# Substitutions in a nanobody against a MoaD/ThiS family protein

The target is a MoaD/ThiS family protein from Chloroflexota, possibly a single domain of it.

Target sequence: MNIHLRLHGRLRDKLPAVQKGRVVLVLPEGATAAEVLAAVGLQDEYVLLAINEEHESELSQALQEGDSVEVFLPSAGG

Starting nanobody, numbered sequentially along the chain: QVQLQESGGGLVQPGGSLRLSCSASGSVSPNMPLGWYRQALGKQRELVANITSTGIMIYIDSVKGRFTISRDNAKNMVYLQMNSLKPEDTAVYFCNAIQHARSLDDPDKHYWGQGTQVTVSS

Folding the sequences together gives this model.
Amino acid sequence: MNIHLRLHGRLRDKLPAVQKGRVVLVLPEGATAAEVLAAVGLQDEYVLLAINEEHESELSQALQEGDSVEVFLPSAGG
Amino acid sequence: QVQLQESGGGLVQPGGSLRLSCSASGSVSPNMPLGWYRQALGKQRELVANITSTGIMIYIDSVKGRFTISRDNAKNMVYLQMNSLKPEDTAVYFCNAIQHARSLDDPDKHYWGQGTQVTVSS
């Protein structure tokens, strides 16, 4: 299963700079966004997700072939 | 710490195949991706592929479909099957392990093998 991952802001530091925060992951069927975060070492970070441009997506949501997963740091609220 | 030892490099013809192997030892944890980088003469070291202990894989576009990474967690081995080799694949290939930092304020730590030469002669 191929998933398009995009890391935003300083989260891009989790990938080689040449990737510019973008990578295609090959995952087992039924893998979740939580497993994607773990693969790039973000399992312990408070992050926001958009799956296929839906910004209220949950970490437990099962992914499908060709899904786009975007990961953001929350804005500082202060 | 983590120690990495590569094998399987060599000289092959275009269209040929090689299989690289890497043994990881020391403080290898389940959350450490293992993988391969390469460095061609006069170029920067670049990611080729990596794989997590749960089987999540990353490939760069130029090798996807031709190279296959795999991992034996029980033996702490990672393998790179390289098929349909091209002259542009010529490089030193380095085994790599990544220890992800607990905080975004700290860099991830990378462990490297000594490298193995792959040469694809035209």

All structures and binding effects here are computed, and only experiments could confirm them.

## CDR2 and neighbouring loops

The first mutant changes M to L at position 57 and D to N at position 108. In the starting design, our initial reference, binder M57 lies against target V26 and forms a backbone hydrogen bond with it, while D108 in CDR3 makes a salt bridge to target K14. The pair is predicted to be strongly affinity-lowering. No reliable binding mode emerges. Loss of the charge pair is a plausible cause, but the two effects cannot be separated.

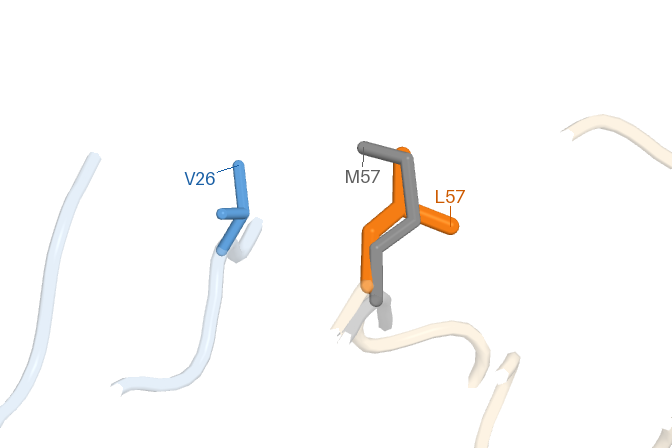
M to L at position 57 near target V26, with the mutant laid onto the earlier pose, the old side chain gray, the new one orange and target residues blue. These views use one predicted model apiece and draw its polar contacts as dashes; some don't hold up in repeat predictions, and the text doesn't count them.

The next substitution is I to W at position 56, where the binder rests on target L25 and L27 in a strand and E35 and A39 in a helix. With tryptophan, the predicted verdict is severe impairment. The complex cannot be placed with confidence, which suggests that the indole is too large for the space between strand and helix.

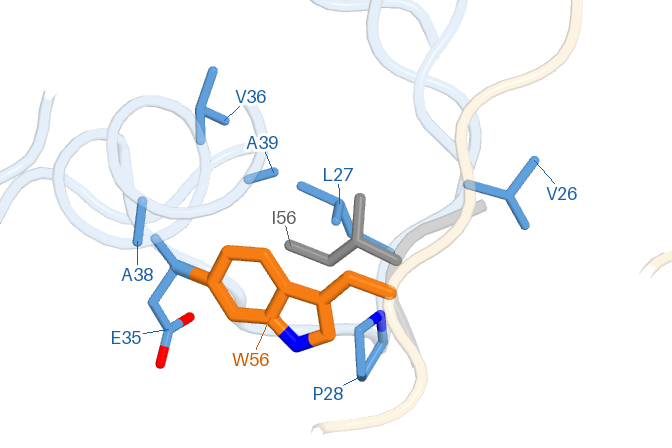
I to W at position 56, with target V26, L27, P28, E35, V36, A38 and A39.

T to A at position 52 is paired with I to V at position 58. Binder T52 contacts target A39, and I58 covers target V23 and L25. Computed binding is much weaker than that of the reference, and the mutant has no dependable pose. Both side chains shrink, so lost packing may be responsible.

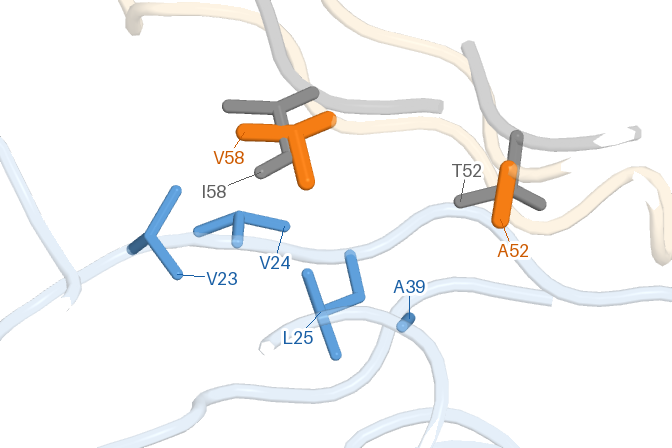
T to A at position 52 and I to V at position 58, with target V23, V24, L25 and A39.

In CDR1, P to K at position 33 replaces a residue that only grazes target A39. This mutant is predicted to be affinity-preserving. Lysine adds a hydrogen bond to the backbone of A39, but its gain may be offset by the cost of restraining a flexible side chain. The reference is unchanged.

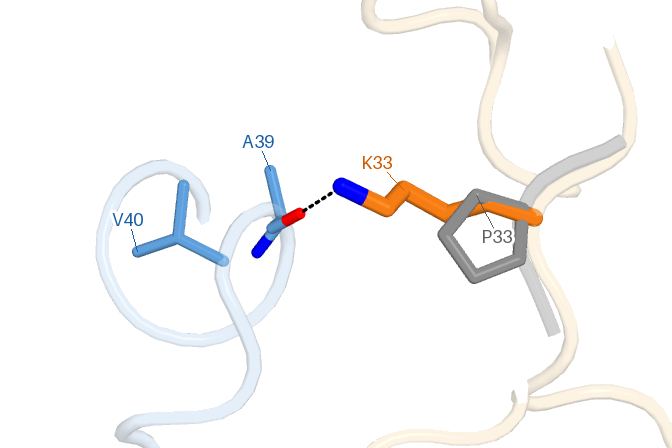
P to K at position 33, with target A39 and V40.

Y to W at position 59 enlarges a binder ring that leans on target V26. The computed verdict is impairment. Tryptophan still reaches V26, so the contacts do not explain the loss, though the larger ring may fit less comfortably.

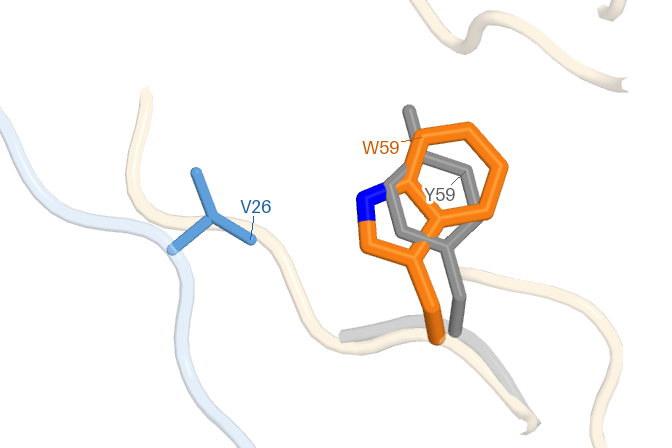
Y to W at position 59, with target V26.

## The CDR3 salt bridge and the flanks of CDR2

Y to L at position 59 comes with D to I at position 108, replacing the binder's ring on target V26 and its charge opposite target K14. Predicted binding falls far below that of the reference. No convincing complex forms in the model. Isoleucine cannot make a salt bridge, but the missing ring could also matter.

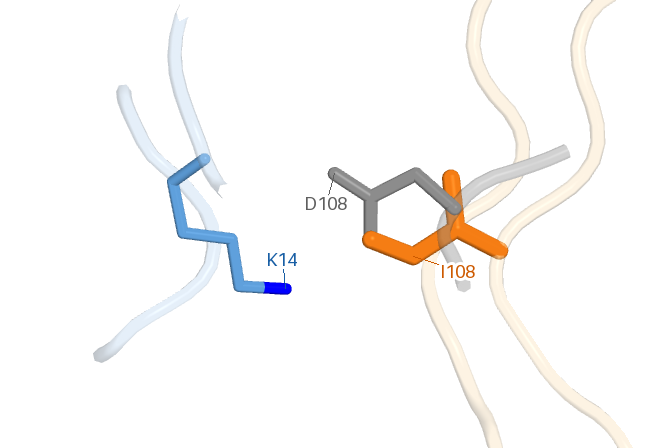
D to I at position 108 near target K14, with the mutant laid onto the earlier pose.

Another mutant combines S to N at position 103 with D to T at position 108. Binder S103 brushes target E45, and D108 pairs with target K14. The combination is predicted to be strongly affinity-lowering, and its pose is again uncertain. Three different neutral replacements of D108 now share this result. That points to a need for the negative charge, although each comes with a second substitution.

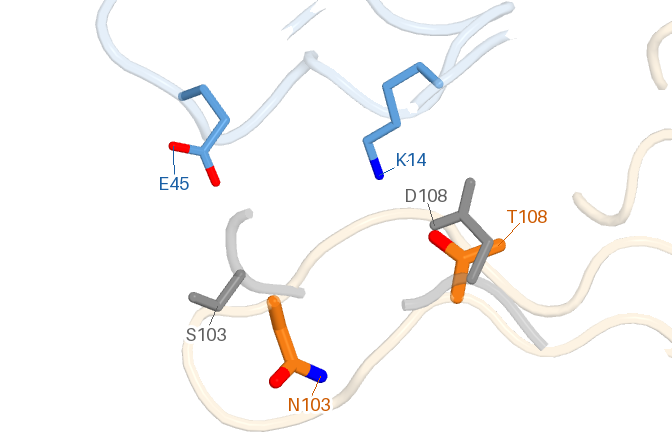
S to N at position 103 and D to T at position 108 near target E45 and K14, with the mutant laid onto the earlier pose.

Y to F at position 59 removes only the hydroxyl from the binder's ring on target V26. The predicted verdict is essentially no change. Phenylalanine keeps no persistent target contact, so neither the hydroxyl nor steady packing here seems essential in this background. The reference retains tyrosine.

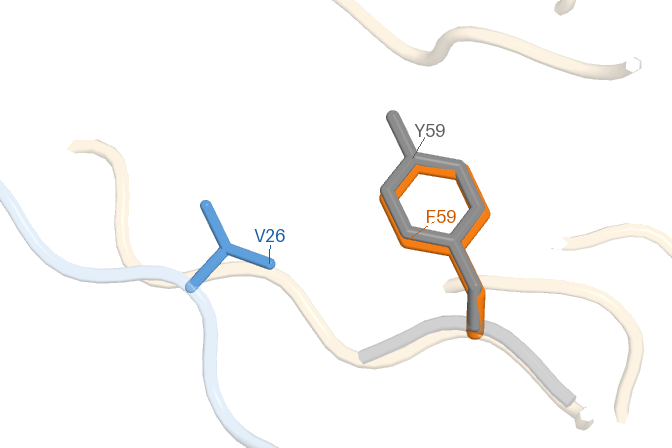
Y to F at position 59, with target V26.

T to S at position 54 trims a CDR2 residue that lightly touches target P28. Modelled binding is on par with that of the reference. Serine skims target P28 and E35, and the lost methyl group probably contributes little at this peripheral site. The substitution is not carried forward.

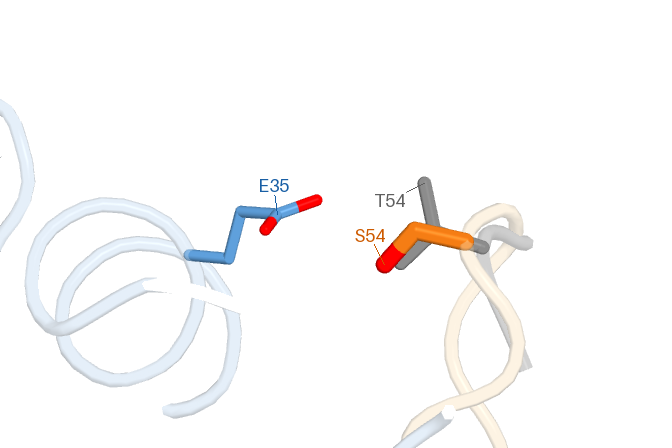
T to S at position 54, with target E35.

## CDR3 and the end of the target helix

M to E at position 57 is combined with H to F at position 100. Binder M57 pairs with the target strand at V26, while H100 sits on target V40 and G41, where the helix gives way to a loop. This mutant is predicted to be affinity-enhancing and becomes the reference. Both new residues keep the old contacts, and binder framework residue K64 now meets target V24. Phenylalanine may suit the nonpolar V40 and G41 surface better than histidine does, but neither substitution can be credited alone.

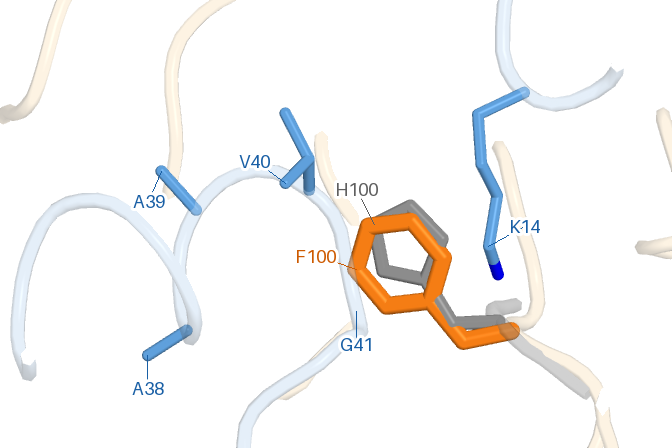
H to F at position 100, with target K14, A38, A39, V40 and G41.

D to Y at position 106 alters a CDR3 residue with no lasting target contact. The computed verdict is improvement, so Y106 joins E57 and F100 in the reference. Tyrosine makes no lasting contact either, and the salt bridge from binder D105 to target R10 disappears. The contacts do not account for the gain, which might arise from a change in loop shape or charge.

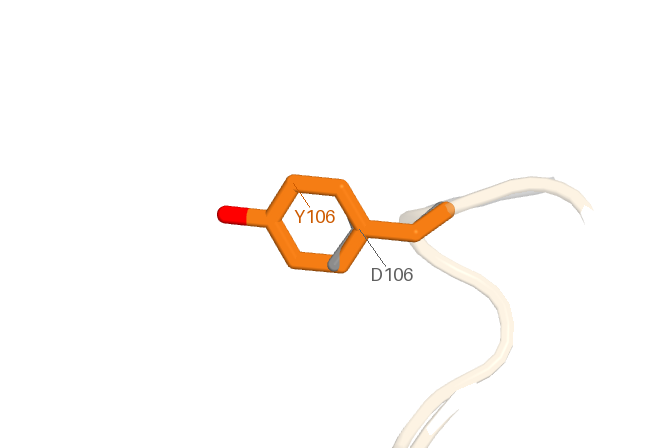
D to Y at position 106, with no target residue close enough to be drawn.

## The strand pairing and the helix face

I to Y at position 56 accompanies I to P at position 58. In the reference, binder I56 contacts target L27, E35 and A39, and I58 contacts target V23, L25 and A39. Predicted binding is far weaker than that of the reference, with no trustworthy pose. Tyrosine may crowd the site as tryptophan seems to, and proline, which lacks a backbone NH, may distort the binder's strand.

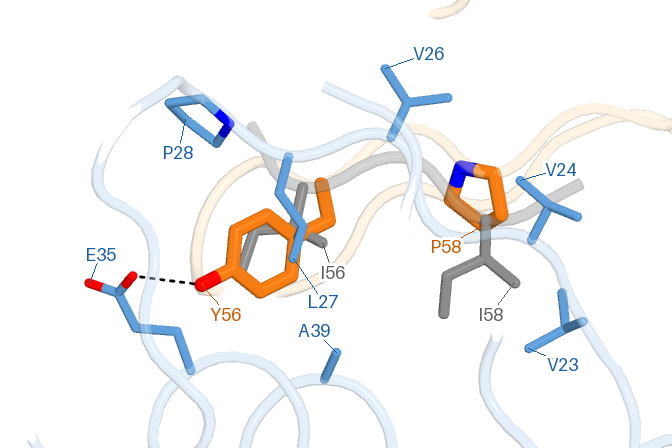
I to Y at position 56 and I to P at position 58, with target V23, V24, V26, L27, P28, E35 and A39.

The next mutant has G to A at position 55 and F to M at position 100. Binder G55 just reaches target V26, and F100 covers target V40 and G41. The pair is predicted to be affinity-lowering. Alanine holds no steady contact, while methionine keeps both partners. A flexible chain may cover this patch less well than a flat ring, or the CDR2 turn may need glycine.

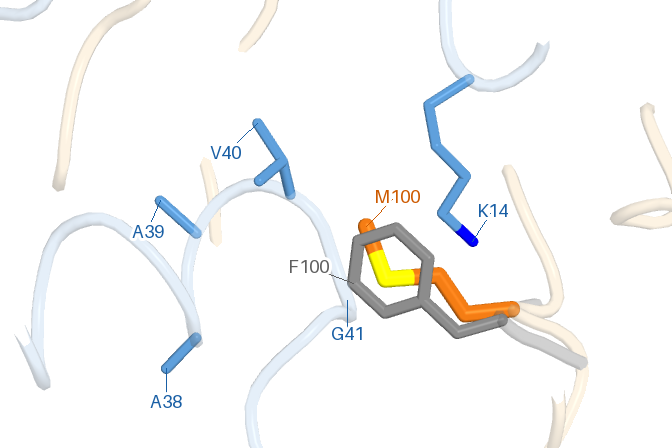
F to M at position 100, with target K14, A38, A39, V40 and G41.

I to A at position 56 is paired with E to L at position 57, changing the binder residue on target L27, E35 and A39 and the one bonded to target V26. The predicted verdict is severe impairment. Leucine preserves the backbone bond and packing at V26, but alanine only grazes target V26, L27 and A39. An underfilled site is the likely explanation, although losing glutamate may contribute.

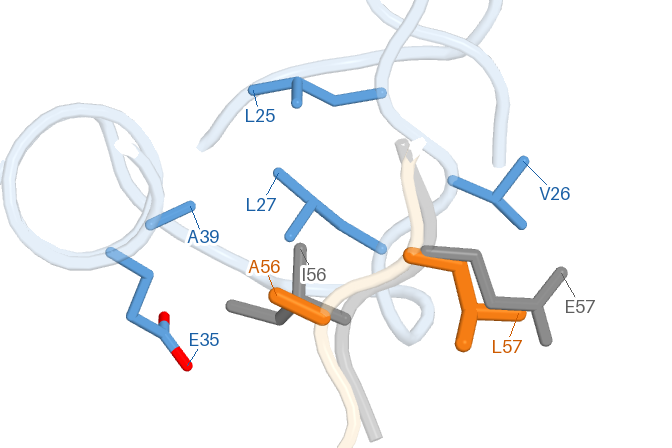
I to A at position 56 and E to L at position 57, with target L25, V26, L27, E35 and A39.

E to M at position 57 and F to H at position 100 restore the starting residues opposite target V26 and target V40 and G41, with Y106 still in place. Computed binding is weaker than that of the reference. The local contacts persist, binder I56 regains target L25, and the D105 salt bridge to target R10 returns. However, binder Y37 leaves target P16, Y59 loses a backbone hydrogen bond to target V24, and K64 loses a hydrogen bond to target N2. Together, E57 and F100 appear to support a better overall seating.

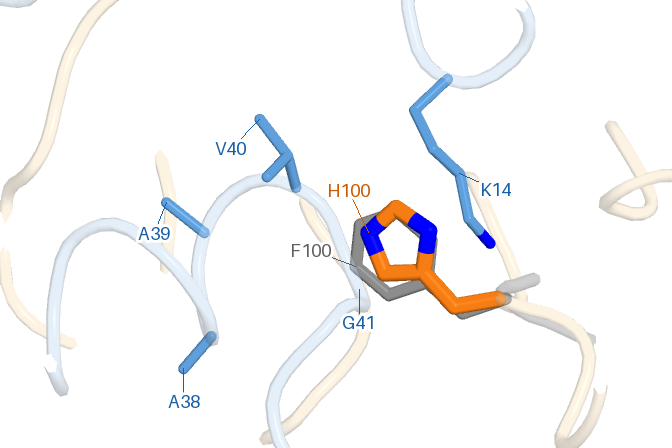
F to H at position 100, with target K14, A38, A39, V40 and G41.

E to Y at position 57 comes with S to K at position 103. Binder E57 is bonded to target V26, and S103 lies at the fringe of target E45. This mutant is predicted to be strongly affinity-lowering. Tyrosine keeps the V26 contacts, and lysine only brushes E45, forming no salt bridge. Elsewhere, the same contacts are gained and lost as in the preceding mutant. Since both remove E57, glutamate may help set the binder's orientation, though neither isolates it.

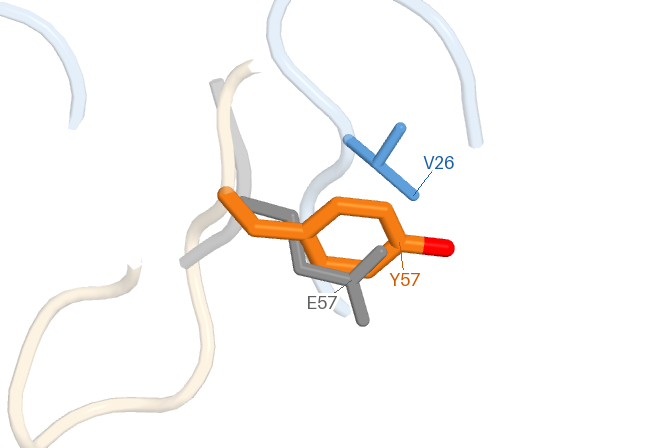
E to Y at position 57, with target V26.

P to V at position 33 is combined with K to I at position 109. Binder P33 makes glancing contact with target A39, and K109 has no stable target partner. The predicted verdict is improvement, and both substitutions enter the reference. Valine still only grazes A39 and isoleucine stays off the target, but binder L47 gains a backbone hydrogen bond to target Q19. The benefit is probably indirect and cannot be assigned to either substitution.

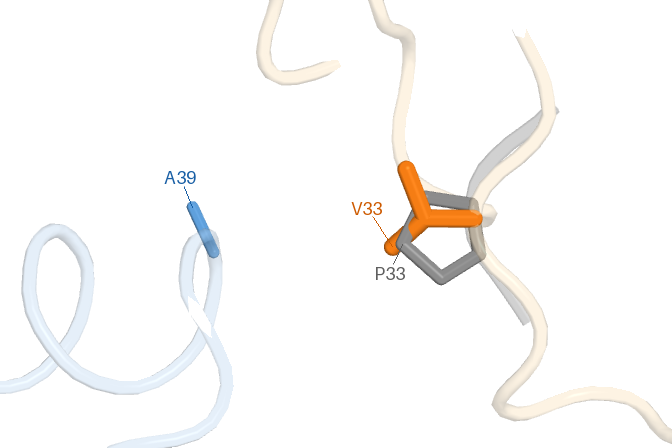
P to V at position 33, with target A39.

## What the target asks of a binder

The best design carries V33, E57, F100, Y106 and I109. It is predicted to bind far better than the starting nanobody, through a confidently modelled interface.

Final sequence: QVQLQESGGGLVQPGGSLRLSCSASGSVSPNMVLGWYRQALGKQRELVANITSTGIEIYIDSVKGRFTISRDNAKNMVYLQMNSLKPEDTAVYFCNAIQFARSLDYPDIHYWGQGTQVTVSS

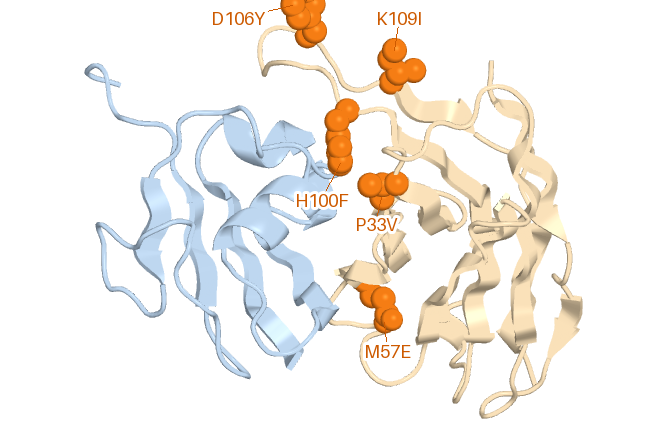
The final complex, with the target pale blue, the binder pale orange and the side chains that differ from the start as orange spheres.

The predictions favor a CDR2 that runs along the target strand, with backbone hydrogen bonds from binder E57 to target V26 and from Y59 to target V24. Position 56 prefers a medium-sized, branched hydrophobe, with isoleucine fitting between strand and helix. Binder I58 and T52 are worth keeping, as is a ring no larger than tyrosine at position 59.

In CDR3, the predictions favor F100 on target A39, V40 and G41, in combination with E57, and a negative charge at position 108 facing target K14. The salt bridge to target R10 appears dispensable. Binder L104 contacts target L11, E45 and L73, and framework residues Y37, Q44, L47, I60 and K64 extend the interface, although none of these is tested by substitution.

The changes to avoid are a bulky aromatic at position 56 and tryptophan at 59. Alanine at 56, proline at 58, smaller residues at 52 and 58, and a neutral residue at 108 also look risky, on the less direct evidence of double mutants.